Student: How does this starting nanobody sit on its target, a Mycobacterium protein with a GreA/GreB transcription elongation factor C-terminal domain?

Target: MDRLLRTGPAPSDNSDVLPGGTQVTLKFADGEVVTMHVISIVEETPVGREAETLTARSPLALALVGHKAGDKVTYSTPQGESQVELVALKLPK

Nanobody: DVQLQESGGGLVQAGGSLRLSCAASGSVLGFNMMGWWRQAPGKEREFVARISYDRLIGLADSVKGRFTISIDSAENTLALQMNRLKPEDTAVYYCFALFFGRYWGQGTQVTVSS

Here is the predicted structure of the unmutated complex.
Amino acid sequence: MDRLLRTGPAPSDNSDVLPGGTQVTLKFADGEVVTMHVISIVEETPVGREAETLTARSPLALALVGHKAGDKVTYSTPQGESQVELVALKLPK
Amino acid sequence: DVQLQESGGGLVQAGGSLRLSCAASGSVLGFNMMGWWRQAPGKEREFVARISYDRLIGLADSVKGRFTISIDSAENTLALQMNRLKPEDTAVYYCFALFFGRYWGQGTQVTVSS
Repeated sequence: MDRLLRTGPAPSDNSDVLPGGTQVTLKFADGEVVTMHVISIVEETPVGREAETLTARSPLALALVGHKAGDKVTYSTPQGESQVELVALKLPK
Repeated sequence: DVQLQESGGGLVQAGGSLRLSCAASGSVLGFNMMGWWRQAPGKEREFVARISYDRLIGLADSVKGRFTISIDSAENTLALQMNRLKPEDTAVYYCFALFFGRYWGQGTQVTVSS
């Protein structure tokens, strides 16, 4: 349990990202609730859901690592601080 | 809070080319994904092309080999180079960006005459 919340360096890059196939339901600042599909390669994109895809190493996806449903997630980018609520997370089987 | 402005649309004859640009209020290198969608009269908005933060590119089958998506970091724009245009490509083209929100531009009209 605690290892998923640790901020220290991981032994491999796979432990630092959400796996491809993960679904994250996010509530954005404007109140929109969207289920995003984490992908590692373009072929993982659900047909017709290209606007709801998120690559595993993108800033938003990285900001969600180690969080649980109900968390409000804040992150920094060159454009400033941003926030999103993680409503639900479903790991691949 | 992210603003997107498309440009480069217009009227072109079939077989011609157009280059669309999308200026963004934030750095185009910092978004999780950017892309182009289009909507023809009476139809649903459909995917055209996207480029992810880590440079994964997706293209709709109907435009593969004809359209190219790219980022111009010097001008801070997203571009869509559209070659060998067909009347079926006639639509309003929308720029899209995913950050910690989902943002759409106002659209630019592309009209391809036969």

Tutor: The structures and binding effects here are all predictions, not measurements. Numbering is sequential along each chain, rather than by an antibody scheme. CDR1 and CDR2 gather around target L54 to L60, framework W37 and F47 cover the target's E50 loop, and CDR3 reaches target strands and the helix carrying A63. Each mutant is compared with its parent, the best design so far.

Student: Take R102->Y. This CDR3 arginine forms salt bridges with target E32 and E52 and rests on F28 and V34. What is the effect on affinity?

Tutor: Strongly negative, by prediction, with no reliable pose. Tyrosine probably cannot replace the positive charge between those glutamates.

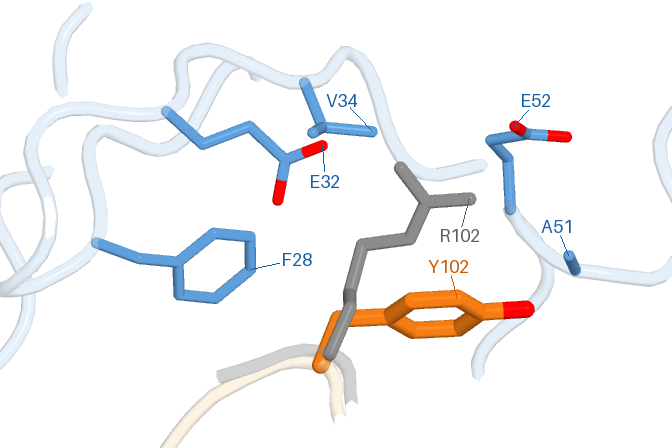
R102->Y overlaid on the parent's pose near target E32 and E52, with the old side chain gray, the new one orange and the target blue. These views use one predicted model apiece and draw its polar contacts as dashes; the text counts only contacts that most of the models share.

Student: Next is R50->Y + Y53->R + F99->L. In CDR2, R50 hydrogen-bonds to target T45 and T53, and Y53 lies on target S58 and P59. CDR3's F99 meets target Y75, T77 and Q79. Is complex formation favoured?

Tutor: Heavily disfavoured in the model, which finds no convincing arrangement. The blame cannot be divided among the mutations.

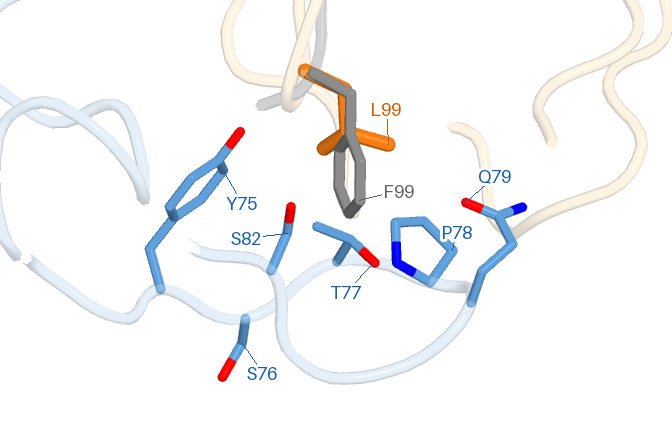
F99->L beside target Y75, T77 and Q79.

Student: F96, at the base of CDR3, presses on target A51. Is F96->H worth pursuing?

Tutor: No, predicted binding is far worse, and the pose is uncertain. A smaller, polar ring may cover alanine's methyl group poorly.

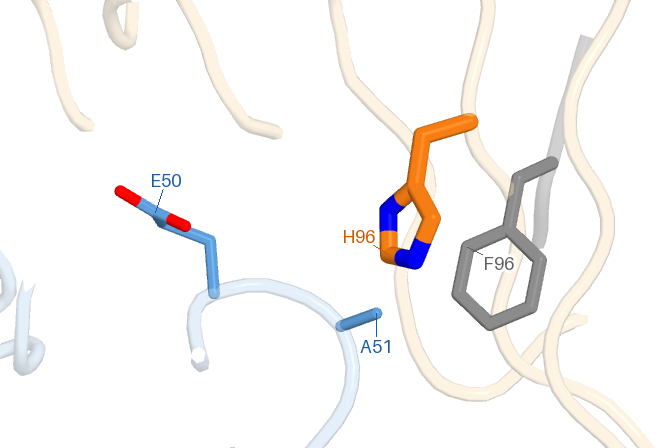
F96->H beside target E50 and A51.

Student: R102->T replaces the arginine bridging target E32 and E52. Does it retain less affinity than the parent?

Tutor: Yes, much less is expected, and no dependable pose emerges. Threonine presumably lacks both the reach and the charge.

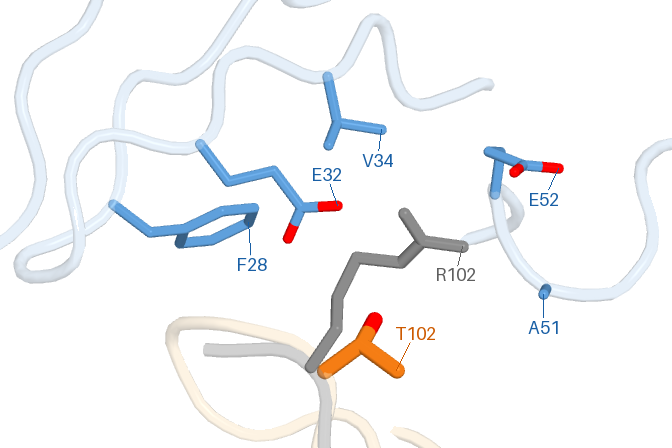
R102->T overlaid on the parent's pose near target E32 and E52.

Student: CDR1's M33 leans on target A51. How does M33->Q affect affinity?

Tutor: Positively, as computed, so this becomes the parent. Q33 hydrogen-bonds to the backbone of target E50 and T53. Its amide offers polar partners at about methionine's length, which likely outweighs the packing lost elsewhere, on target I41, P59 and F28.

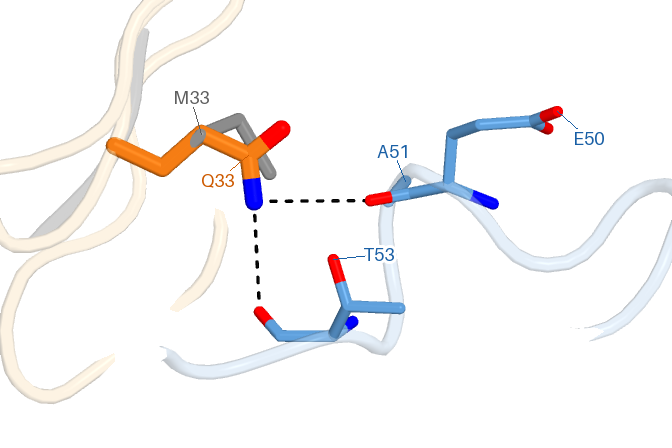
M33->Q beside target E50, A51 and T53.

Student: Does Y53->F, changing the ring against target S58 and P59, favour the complex?

Tutor: It is predicted to disfavour it. Phenylalanine touches the same residues, so the contacts don't explain why losing the hydroxyl matters.

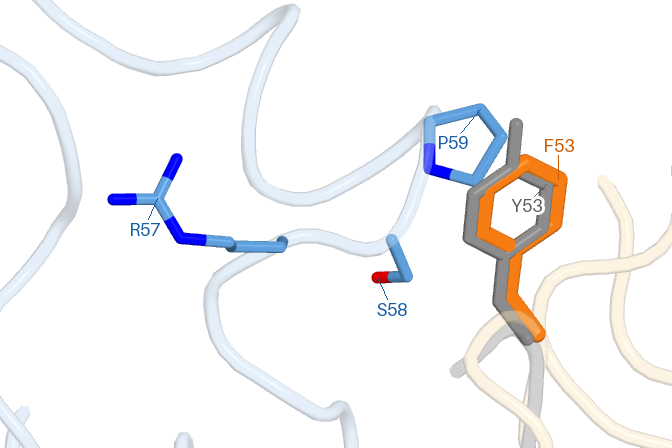
Y53->F beside target S58 and P59.

Student: CDR1's N32 nestles against target L54, S58 and L60, hydrogen-bonding to S58 and the L60 backbone. Is N32->R worth taking further?

Tutor: No, it should bind far worse, and the model cannot place it confidently. Arginine is probably too long for this niche at the start of a target helix.

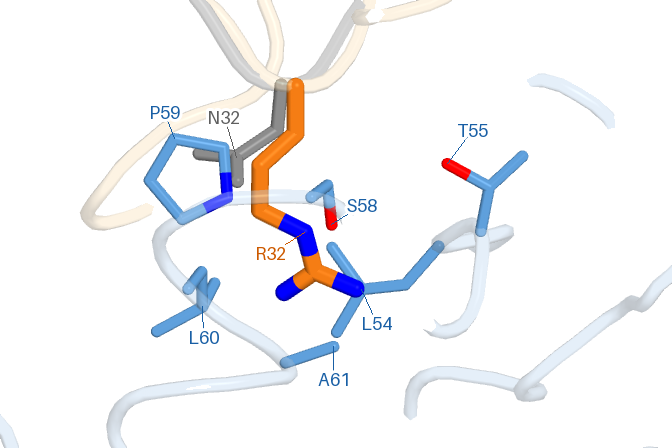
N32->R overlaid on the parent's pose near target L54, S58 and L60.

Student: With F96->V replacing the ring on target A51, is less affinity retained?

Tutor: Yes, far less by prediction, with no trustworthy pose. Valine is hydrophobic but perhaps too short to fill the space.

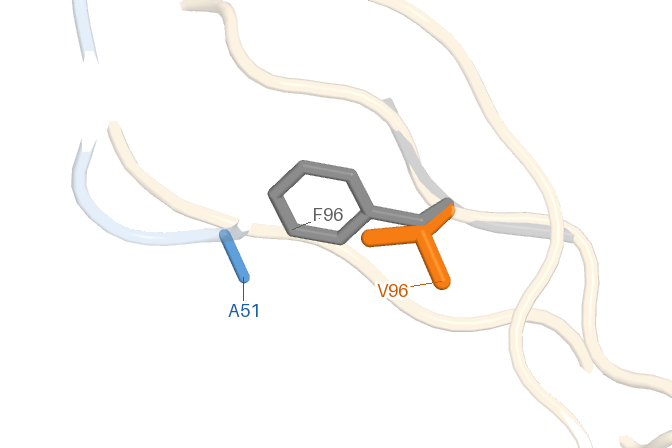
F96->V overlaid on the parent's pose near target A51.

Student: Consider D54->G + I57->M + F96->L. In CDR2, D54 hydrogen-bonds to target T55 and I57 grazes target V42, while F96 covers target A51. What happens to affinity?

Tutor: The computed effect is strongly negative, and the pose is unresolved. Losing either the hydrogen bond or the ring could contribute, but no mutation is isolated.

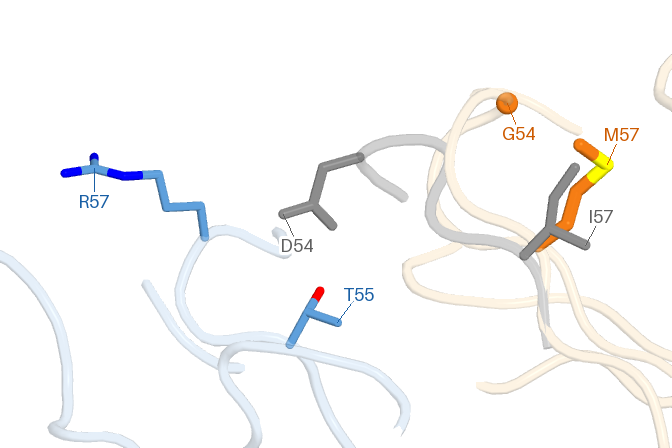
D54->G + I57->M overlaid on the parent's pose near target T55 and R57.

Student: R102 still pairs with target E32 and E52 and touches V34. Does R102->L favour complex formation?

Tutor: The prediction strongly disfavours it and gives no firm pose. Aromatic, polar and aliphatic replacements now all fare badly, suggesting that the charge matters.

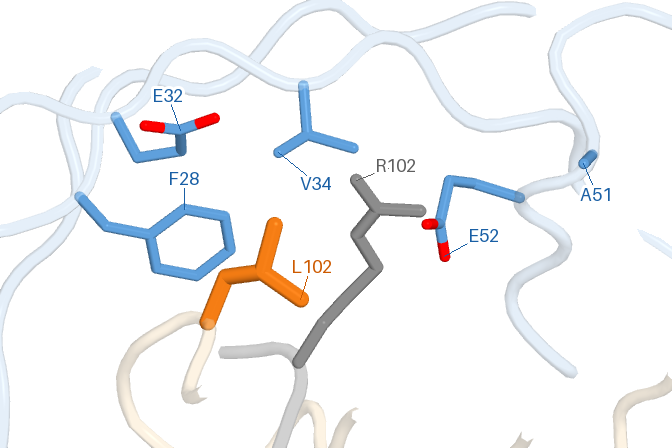
R102->L beside target E32, V34 and E52.

Student: Is S52->A + F100->M + G101->L worth pursuing? CDR2's S52 brushes target T55. In CDR3, F100 sits against target L60, A63 and Y75, and G101 skims target F28.

Tutor: No, modelled binding is much worse, and the pose shifts. A52 meets target T55, M100 meets target S82 and L101 meets target D30. Binder N32 loses its bond to target S58, and binder L98 leaves target M36. Vacating F100's hydrophobic patch is a plausible cause, though the mutations are confounded.

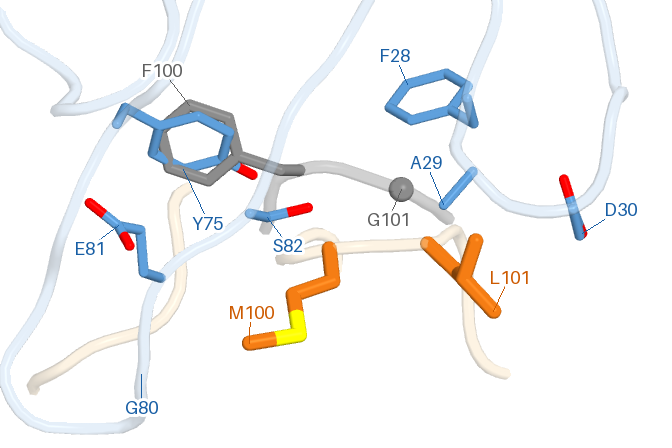
F100->M + G101->L near target F28, D30, Y75 and S82.

Student: Now Q33->D + Y53->F + F99->D. Q33 bonds to the backbone of target E50 and T53, Y53 lies on target S58 and P59, and F99 touches target Y75. Does this retain less affinity?

Tutor: Yes, far less is predicted, with no credible pose. Y53->F alone costs less, so the aspartates probably add harm, perhaps through their charge on an acidic target.

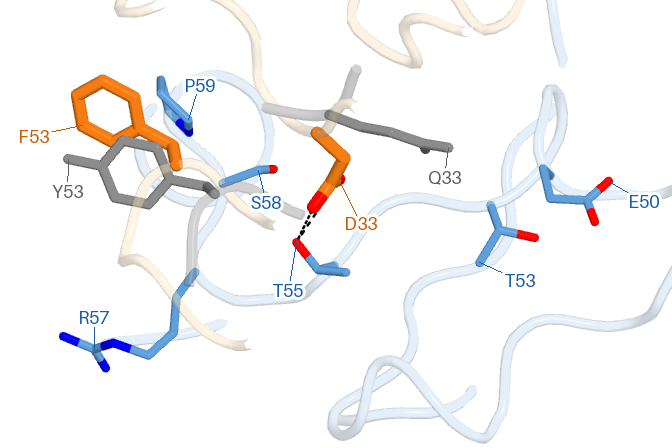
Q33->D + Y53->F near target E50, T53, S58 and P59.

Student: What effect does F96->D have, at the contact with target A51?

Tutor: A strongly negative one in the model, again without a settled pose. Histidine, valine and aspartate all seem to lack the large nonpolar surface that suits this spot.

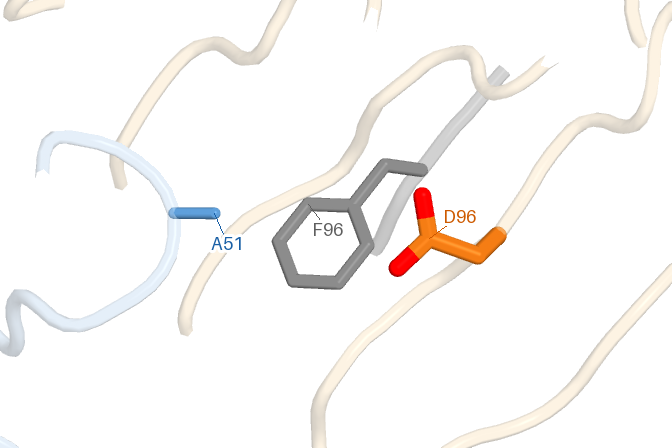
F96->D beside target A51.

Student: D54->E lengthens the acid that hydrogen-bonds to target T55. Is the complex favoured?

Tutor: Favoured, by prediction, and this is the new parent. E54 keeps that bond, packs against target T55 and R57, and bonds to the backbone of target A56 and R57, likely thanks to its extra reach. Binder N32 trades target L60 for bonds to T55, and binder R50 gains a bond to the target E50 backbone.

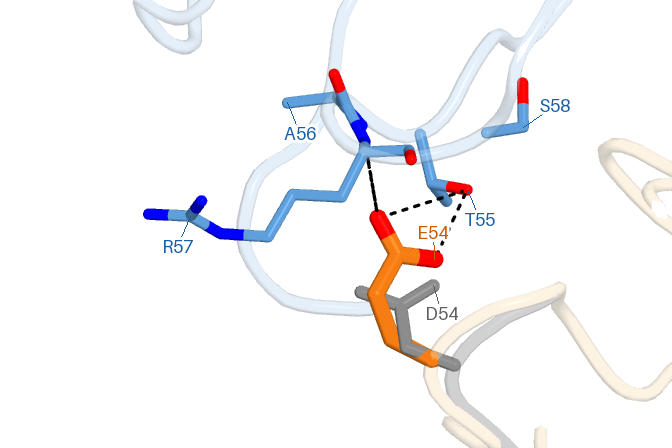
D54->E beside target T55, A56 and R57.

Student: CDR2's L56 now only grazes target S40, I41 and V42. Is L56->E worth pursuing?

Tutor: Not for binding alone, which is predicted to be about unchanged, so the parent stays. E56 packs against target I41 and V42 and bonds to the V42 backbone. Repulsion from nearby target E43 may offset that, as may binder Q33 losing its bond to target T53.

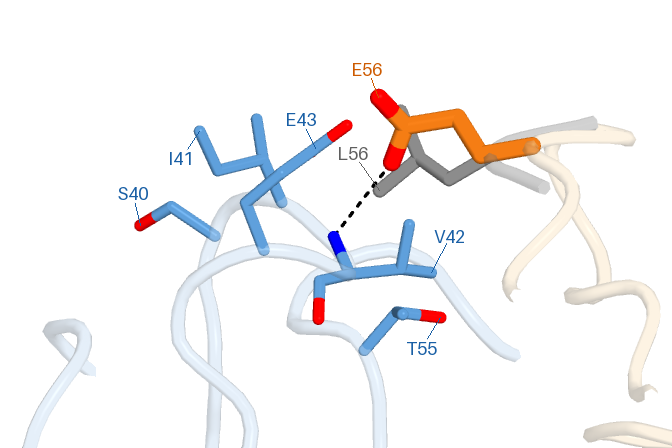
L56->E beside target I41, V42 and E43.

Student: Then N32->D + L56->E + G58->N. N32 touches target L54 and bonds to target T55 and S58, while L56 and CDR2's G58 both skim target V42. Is less affinity retained?

Tutor: No, it is expected to hold more, and all three mutations carry forward. D32 bonds to target S58 and the L60 backbone, E56 repeats its contacts, and N58 rests on target V42. Aspartate often suits the free backbone NH groups at a helix's start, which may help here. Since L56->E alone is neutral, the gain probably involves the others, but neither is isolated.

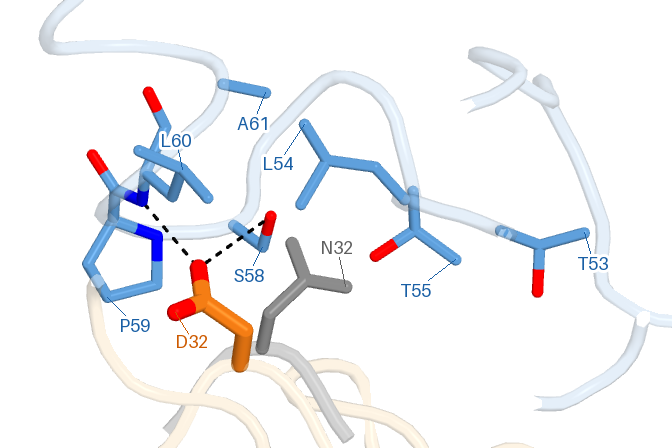
N32->D beside target L54, S58 and L60.

Student: How does D32->S affect affinity, given aspartate's packing on target L54 and bonds to S58 and L60?

Tutor: The computed effect is sharply negative. Serine makes only glancing contact and loses those bonds, probably because it is too short. Binder F100 also slips off target P59.

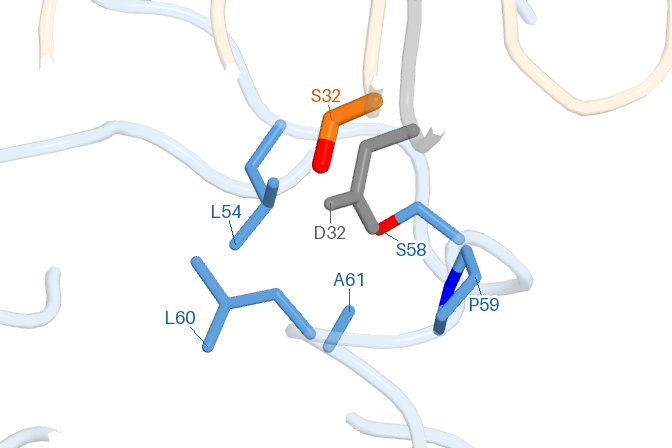
D32->S beside target L54, S58 and L60.

Student: Take D32->E + F100->V + R102->N. D32 bonds to target S58 and L60, F100 lies against target P59, L60, A63 and Y75, and R102 pairs with target E32. Is complex formation favoured?

Tutor: Strongly disfavoured, as modelled, with no reliable pose. Losing arginine fits the earlier pattern, but a longer acid or a missing ring could also hurt.

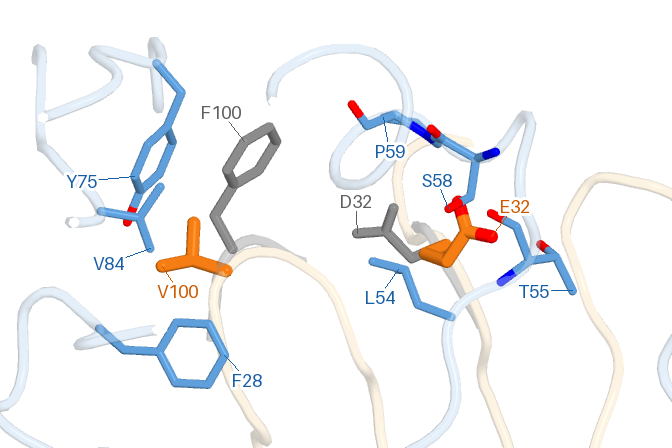
D32->E + F100->V overlaid on the parent's pose near target S58, P59 and Y75.

Student: R50 touches target V42 and hydrogen-bonds to target T45, T53 and the E50 backbone. Is R50->Q worth pursuing?

Tutor: Not for binding, which is predicted to stay about the same, so the parent stands. Q50 loses those bonds but packs against target V42 and E50, and binder F99 regains target Y75. Either the bonds contribute little or the packing compensates.

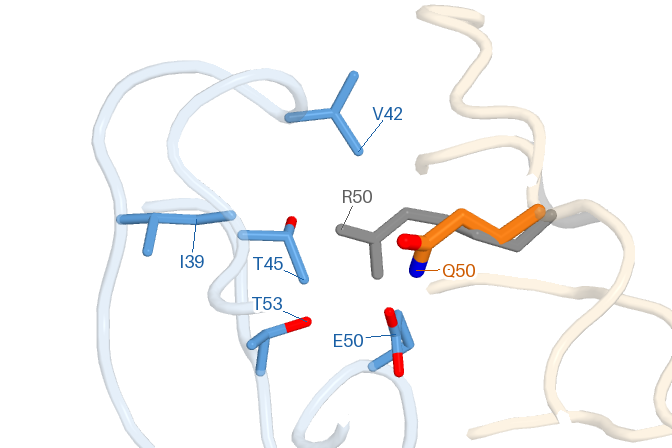
R50->Q beside target V42, T45, E50 and T53.

Student: Which design comes out best overall?

Tutor: The one carrying N32->D + M33->Q + D54->E + L56->E + G58->N. It is predicted to bind far better than the start, with a confidently modelled interface.

Final sequence: DVQLQESGGGLVQAGGSLRLSCAASGSVLGFDQMGWWRQAPGKEREFVARISYEREINLADSVKGRFTISIDSAENTLALQMNRLKPEDTAVYYCFALFFGRYWGQGTQVTVSS

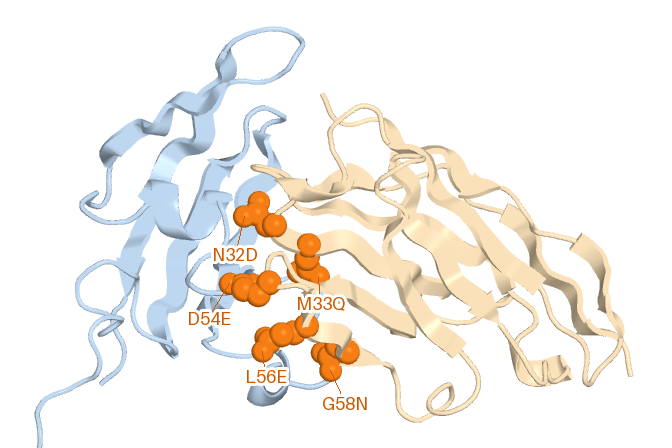
The final complex, with the target pale blue, the binder pale orange and the side chains that differ from the start as orange spheres.

Student: So what does this target want from a binder?

Tutor: The predictions favor polar side chains that reach its backbone: glutamine at binder 33 for target E50 and T53, and glutamate at binder 54 for the loop around target R57. At binder 32, they favor aspartate or asparagine beside target S58 and L60, rather than serine or arginine.

They also favor keeping binder R102 by target E32, binder F96 over target A51, and binder Y53, hydroxyl included, on target P59. Binder F100 looks suited to the patch around target L60 and Y75, though it only changes alongside other mutations. Binder positions 50 and 56 tolerate glutamine and glutamate respectively. Above all, the predictions argue against neutralising position 102 or making position 96 smaller or polar.